Nanobody swaps against PAAR

Target, PAAR: MSSRPVIQGRAQILIGDTTSHGGVVISGSPTTTVEGRPIARVGDMVTCPLCKPHVFPIIEGLGAFTDNYMAVALHGHKIGCGATLIASSNSREE

Starting nanobody, numbered sequentially along the chain: QLQLVETGGGLVKPGGSLRLSCVVSGFTSSNAVSAWVRQAPGKELEWVSTILPRYGAIYYEDSVRGRFTISTDNAKNTLYLQMSSLKPEDTAVYYCARGDVDSGSGFFGYGPWGQGTQVTVSS

All structures and binding outcomes here are computed rather than measured.

Q: How does the nanobody fare with Thr50Val/Phe107Arg/Phe108Pro, in its CDR2 and CDR3 loops?

A: It underperforms the starting design in silico. Thr50 originally hydrogen-bonds to the backbone of target Pro53, while Phe108 lies against target Met45, Val55, Phe56 and Pro57, a patch Phe107 only grazes. The mutant has no reliable pose, but losing a hydroxyl and two rings, and putting a charge near nonpolar residues, could all hurt.

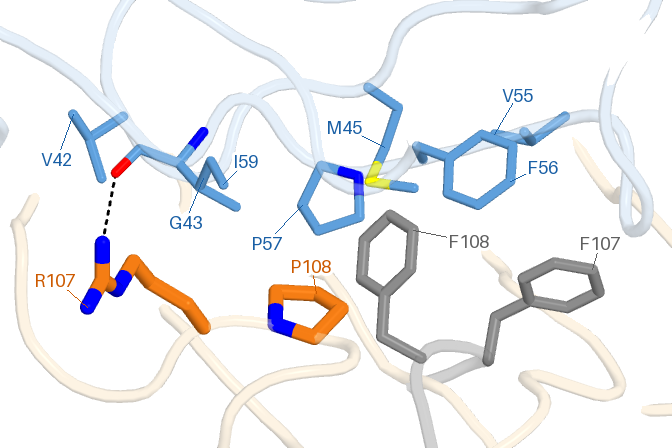
Phe108Pro and Phe107Arg near target Met45, Val55, Phe56 and Pro57, with old side chains gray, new ones orange and target residues blue. Here and below, any dashes link polar atoms that lie close in one sampled model; some don't hold up in repeat predictions, and the text doesn't count them.

Q: What does Tyr59Met/Ser105Thr/Phe107Pro do?

A: It is predicted to weaken binding. In the starting design, CDR2's Tyr59 rests on target His54, and Ser105 and Phe107 brush target Met45. The new contacts are uncertain, though flexible methionine may replace a flat ring poorly.

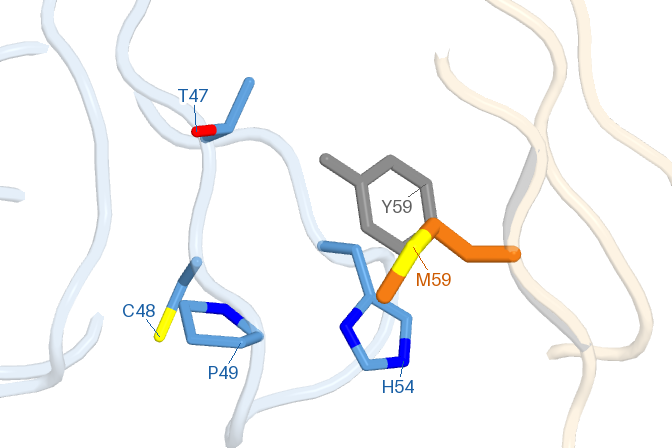
Tyr59Met, overlaid on the earlier pose, near target Thr47, Pro49 and His54.

Q: What about Ser105Gly/Phe107Leu, both in CDR3?

A: This mutant underperforms the start in silico. Both original residues touch target Met45 only lightly, as Phe107 does target Val55. With no dependable pose for the mutant, the contacts do not explain the loss.

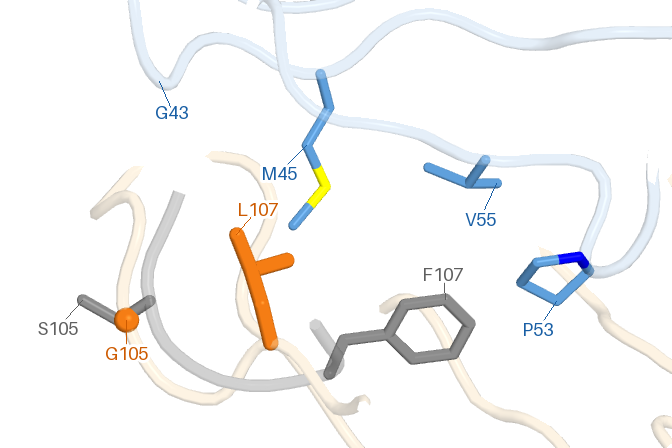
Phe107Leu and Ser105Gly, overlaid on the earlier pose, near target Gly43, Met45 and Val55.

Q: How does the CDR2 pair Tyr55Phe/Tyr59Met compare?

A: The pair is predicted to weaken binding. Tyr55 sits against target Ile26 and hydrogen-bonds to its backbone, which phenylalanine's side chain cannot do. Losing that bond, or Tyr59's ring on target His54, may be responsible, although the mutant's placement is unclear.

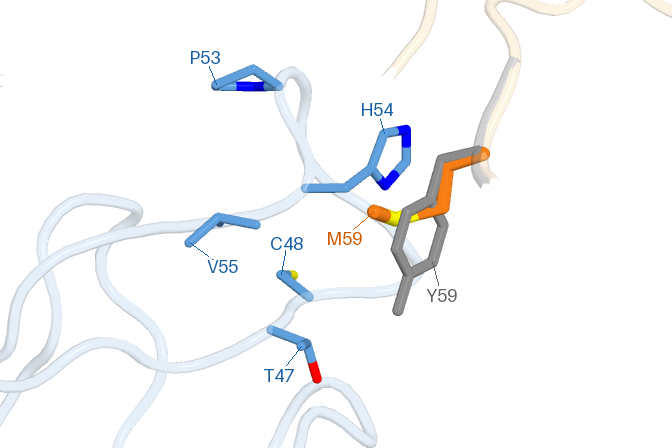
Tyr59Met, overlaid on the earlier pose, near target Pro53, His54 and Val55.

Q: What follows from Thr50Tyr/Tyr55Ser/Tyr59Gln, all in CDR2?

A: In silico, it underperforms the start. The original residues meet target Pro53, Ile26 and His54, respectively, and no convincing pose emerges without them. Tyrosine may crowd position 50, while serine and glutamine give up aromatic surface.

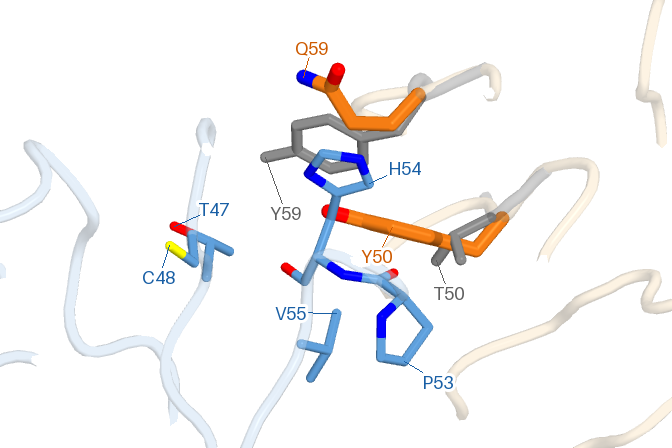
Thr50Tyr and Tyr59Gln, overlaid on the earlier pose, near target Pro53 and His54.

Q: How does Tyr59Arg/Asp102Thr/Phe108Leu fare?

A: These swaps are predicted to weaken binding. They remove the rings lying on target His54 and the target patch around Val55, along with CDR3's Asp102, which skims target Ser27 and Gly28. Lost packing is a plausible cause, but the new arrangement is unresolved.

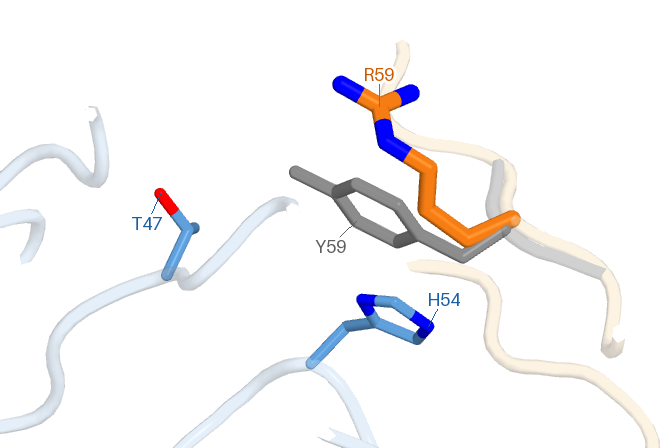
Tyr59Arg, overlaid on the earlier pose, near target Thr47 and His54.

Q: What is the effect of Leu52Phe/Tyr59Phe/Ser105Ile?

A: The mutant underperforms in silico, leaving the start as the best design so far. Bulkier residues replace CDR2's Leu52, against target Ile26, and Ser105, beside target Met45, while the ring on target His54 loses its hydroxyl. Crowding or lost polarity might matter, but there is no trustworthy pose to check.

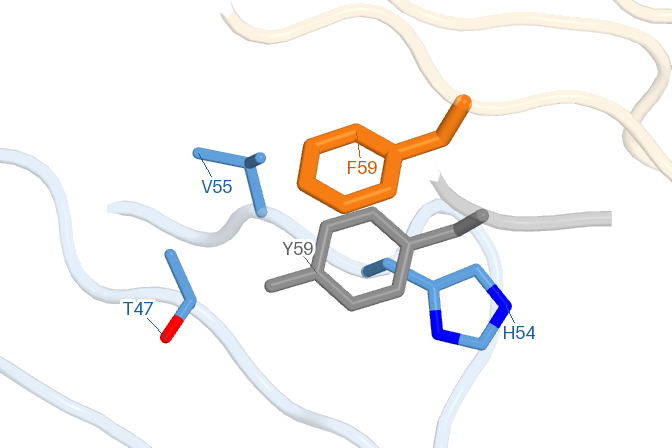
Tyr59Phe near target Thr47, His54 and Val55.

Q: How does Thr50Val/Val101His/Tyr110Ile compare with the start?

A: It is predicted to weaken binding. Valine lacks the hydroxyl that Thr50 offers the backbone of target Pro53. In CDR3, Val101 originally presses against target Ile26 and Met45 and makes a backbone hydrogen bond to target Ser27, while Tyr110 rests on target Pro53. Where the mutant sits is uncertain, but the larger, more polar histidine may suit Val101's nonpolar neighbors poorly.

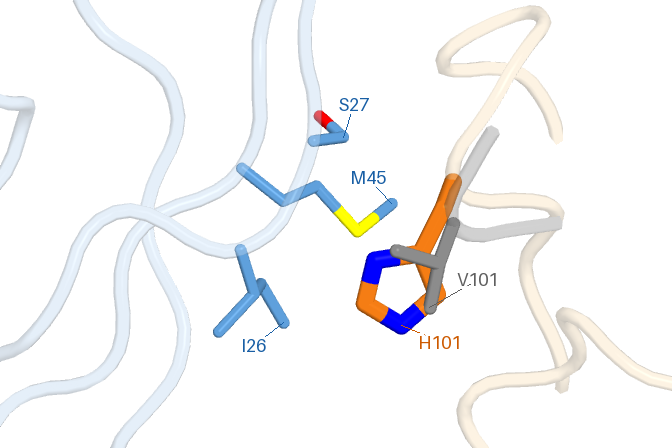
Val101His, overlaid on the earlier pose, near target Ile26, Ser27 and Met45.

Q: What happens with Ala57Met/Phe107Pro, in CDR2 and CDR3?

A: It outperforms the start in silico, and both swaps are carried forward. Ala57 has no stable contact, whereas the longer Met57 reaches target Thr47. The pose shifts, and Pro107 grazes target Pro53 instead of Met45 and Val55. Added packing or a stiffer loop may help, though Pro107 also appears in an earlier losing mutant and neither swap is tested alone.

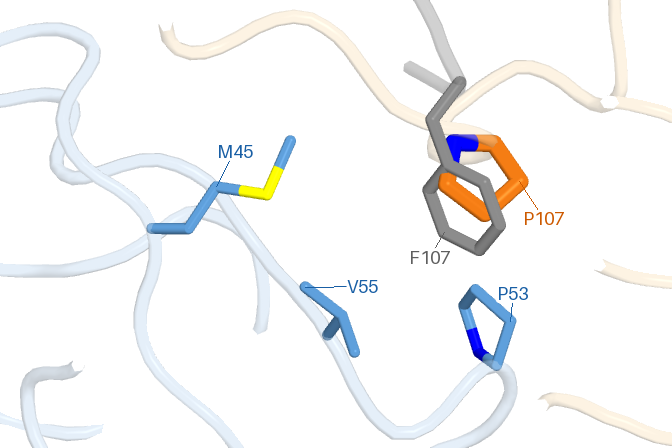
Phe107Pro near target Met45, Pro53 and Val55.

Q: On this new background, what does Tyr55Ile/Val101Phe/Gly104Leu do?

A: It is predicted to weaken binding. Isoleucine cannot keep Tyr55's hydrogen bond to target Ile26. In CDR3, Val101 nestles against target Ile26 and Met45, and Gly104 skims target Gly43 and Met45. Larger residues may not fit there, though the mutant cannot be placed reliably.

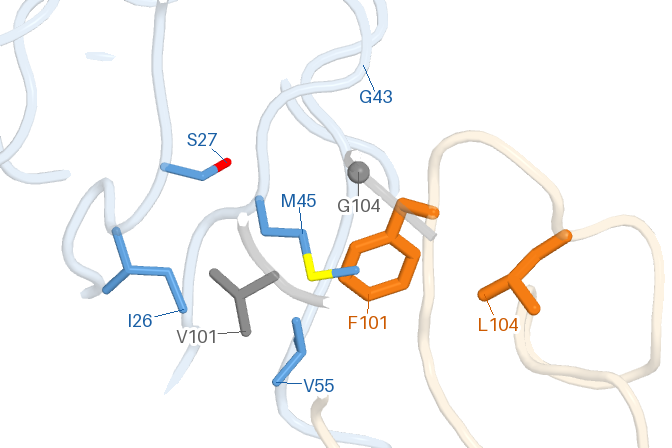
Val101Phe and Gly104Leu, overlaid on the earlier pose, near target Ile26, Gly43 and Met45.

Q: How does the CDR3 pair Gly99Gln/Ser105Gly fare?

A: It underperforms the best design so far by a wide margin in silico. Gly99 has no lasting contact, Ser105 only brushes target Met45, and the mutant's pose is uncertain, so the contacts leave this large drop unexplained.

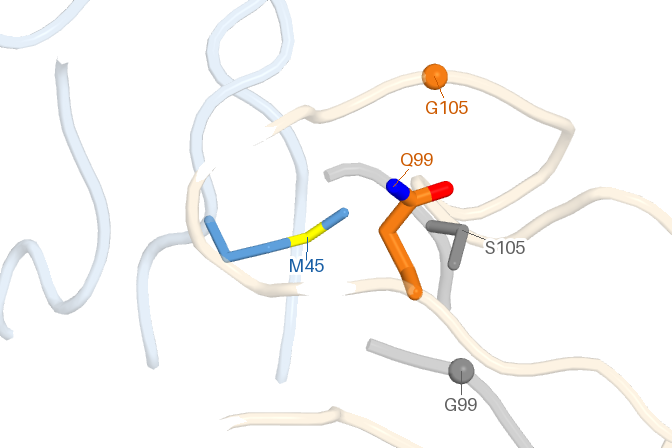
Gly99Gln and Ser105Gly near target Met45.

Q: What comes of Tyr55Arg/Phe108Pro?

A: The pair is predicted to weaken binding. Arg55 still leans on target Ile26 but lacks the backbone hydrogen bond, and Pro108 loses Phe108's hold on target Met45, Val55, Phe56 and Pro57. The nanobody shifts: Pro107 settles on target Pro57, while Met57 leaves target Thr47 and Val101 leaves target Met45. The losses seem to outweigh the gain.

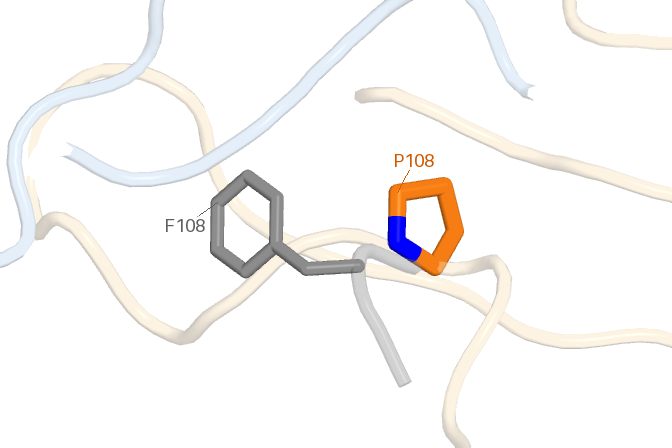
Phe108Pro, with the old binder overlaid on the new pose and no target residue close enough to draw.

Q: How does Thr50Val/Val101Leu/Ser105Ile compare?

A: In silico, it greatly underperforms the best design so far. Valine matches Thr50's shape but lacks the hydroxyl to bond with target Pro53. Leu101 and Ile105 add bulk where their predecessors meet target Met45. Either change could be costly, though no clear pose confirms it.

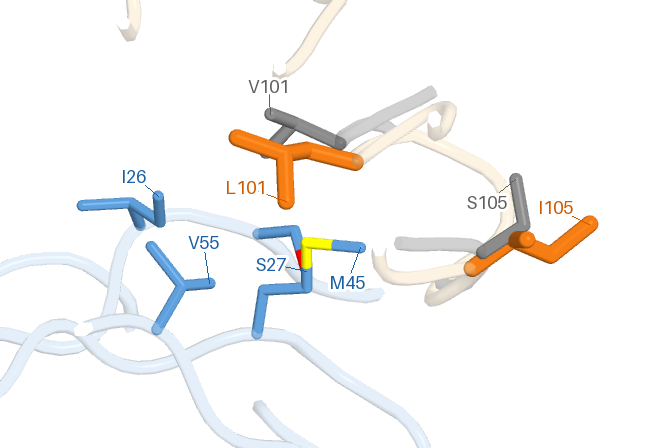
Val101Leu and Ser105Ile, overlaid on the earlier pose, near target Ile26, Ser27 and Met45.

Q: What about Asp102Ser/Pro107Gly/Phe108Ile, all in CDR3?

A: This set is predicted to weaken binding sharply. Asp102 and Pro107 only graze target Ser27 and Pro53, respectively, but Phe108 covers the target's nonpolar patch around Val55. The new contacts are unknown; removing that ring while loosening the loop with glycine may unsettle CDR3.

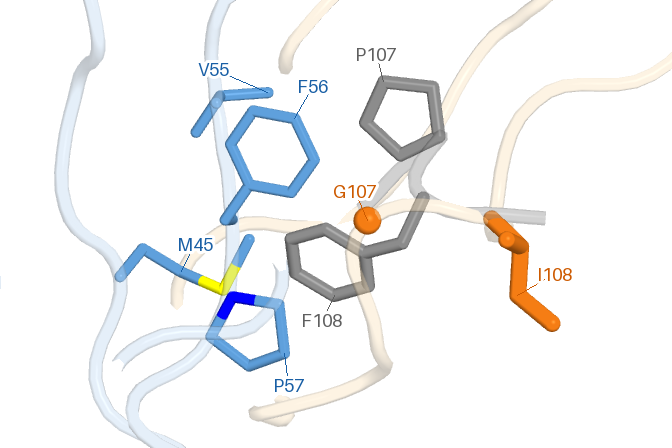
Phe108Ile and Pro107Gly near target Met45, Val55, Phe56 and Pro57.

Q: What does Gly99Gln/Ser105Gly/Tyr110Ser do in CDR3?

A: It outperforms the best design so far in silico, and all three swaps are kept. Gln99 now brushes target Met45, and Gly105 forms a backbone-to-backbone hydrogen bond with target Gly43, perhaps aided by glycine's flexibility. CDR1's Val33 gains target Val55, and Leu52 gains target Ile26. Phe108 trades target Met45 and Val55 for Pro53, and Val101 loses target Met45.

Without Tyr110Ser, the other two swaps fare far worse, so it makes the difference in this combination. Neither Tyr110 nor Ser110 steadily touches the target at this stage, suggesting an indirect effect, such as making room for Gln99.

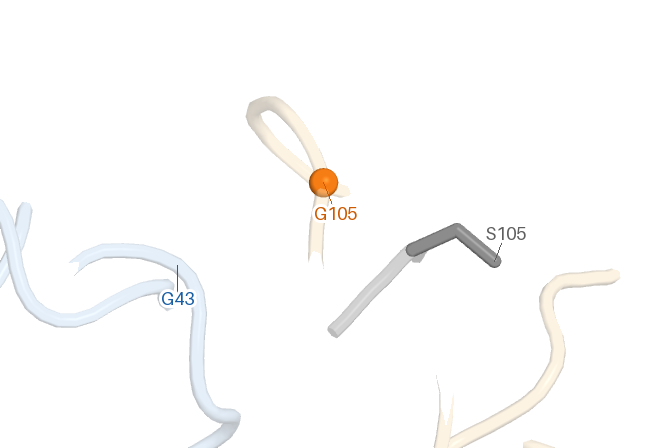
Ser105Gly near target Gly43, with the old binder overlaid on the new pose.

Q: From there, how does CDR3's Pro107Leu/Phe108Leu/Gly109Glu fare?

A: It is predicted to strengthen binding and becomes the best design so far. Leu108 keeps Phe108's contact with target Pro53, position 107's light touch moves from target Pro57 to Val55, and Glu109, unlike glycine, grazes target Pro57. Val33 and Val101 gain packing on target Met45, which may offset losing Leu52's contact and Tyr55's hydrogen bond with target Ile26. Both leucines appear in earlier losing mutants, so their value probably depends on context.

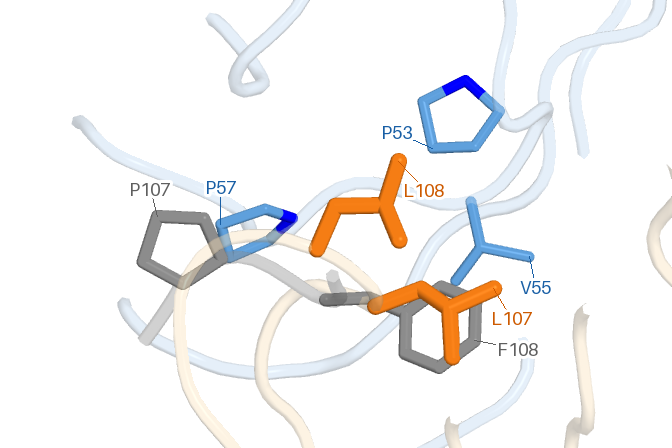
Phe108Leu and Pro107Leu near target Pro53, Val55 and Pro57.

Q: What is the effect of Tyr59His/Asp102Asn/Glu109Trp?

A: The mutant greatly underperforms in silico. His59 still rests on target His54, and Asn102 still skims target Ser27. Trp109 lies against target Pro53 while Leu108 loses that contact, and Tyr55 regains its bond to target Ile26. Bulky tryptophan may displace Leu108, but the contacts hardly explain so large a drop.

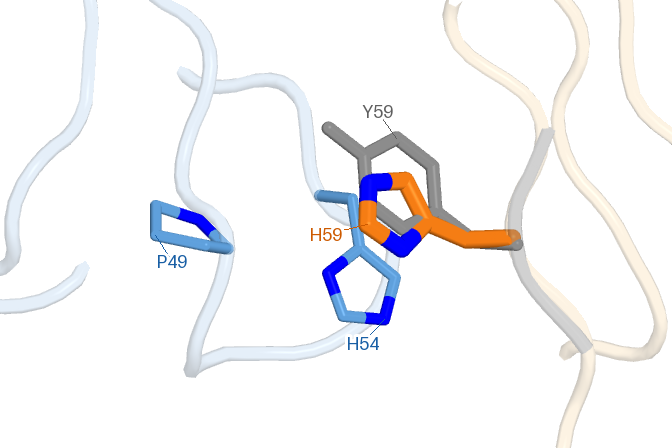
Tyr59His near target Pro49 and His54.

The best design overall carries Ala57Met/Gly99Gln/Ser105Gly/Phe107Leu/Phe108Leu/Gly109Glu/Tyr110Ser. It far outperforms the start in silico, and its interface is predicted with moderate confidence.

Final nanobody: QLQLVETGGGLVKPGGSLRLSCVVSGFTSSNAVSAWVRQAPGKELEWVSTILPRYGMIYYEDSVRGRFTISTDNAKNTLYLQMSSLKPEDTAVYYCARQDVDSGGGLLESGPWGQGTQVTVSS

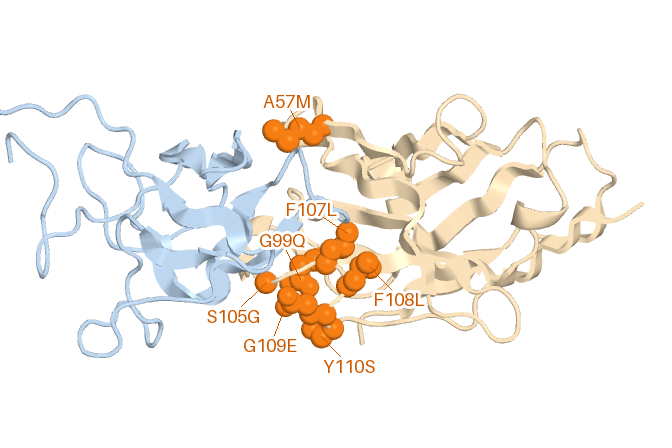
The whole final complex, with the target pale blue, the binder pale orange and side chains that differ from the start as orange spheres.

The predictions favor a binder that covers PAAR's nonpolar surface with mostly aliphatic side chains: Val33 on target Met45 and Val55, Leu52 on target Val55, Met57 on target Thr47, Val101 on target Ile26 and Met45, and Leu108 on target Pro53. Aromatic rings complete the packing, with Tyr55 on target Ile26, Tyr59 on target His54, and framework Trp47 along target Lys52 to His54.

They also favor a small hydrogen-bond donor at binder position 50 for the backbone of target Pro53. Gly105 bonds to target Gly43 and Gln99 lies against target Met45, a pairing favored only alongside the small Ser110. Framework Glu61 forms a salt bridge with target Lys52, though, like Val33 and Trp47, it is never varied.

The predictions disfavor mutants that replace binder Thr50, Tyr55 or Tyr59, enlarge Val101 or position 105, or put proline at 108. Because these swaps always come with others, each is a caution rather than a proven rule.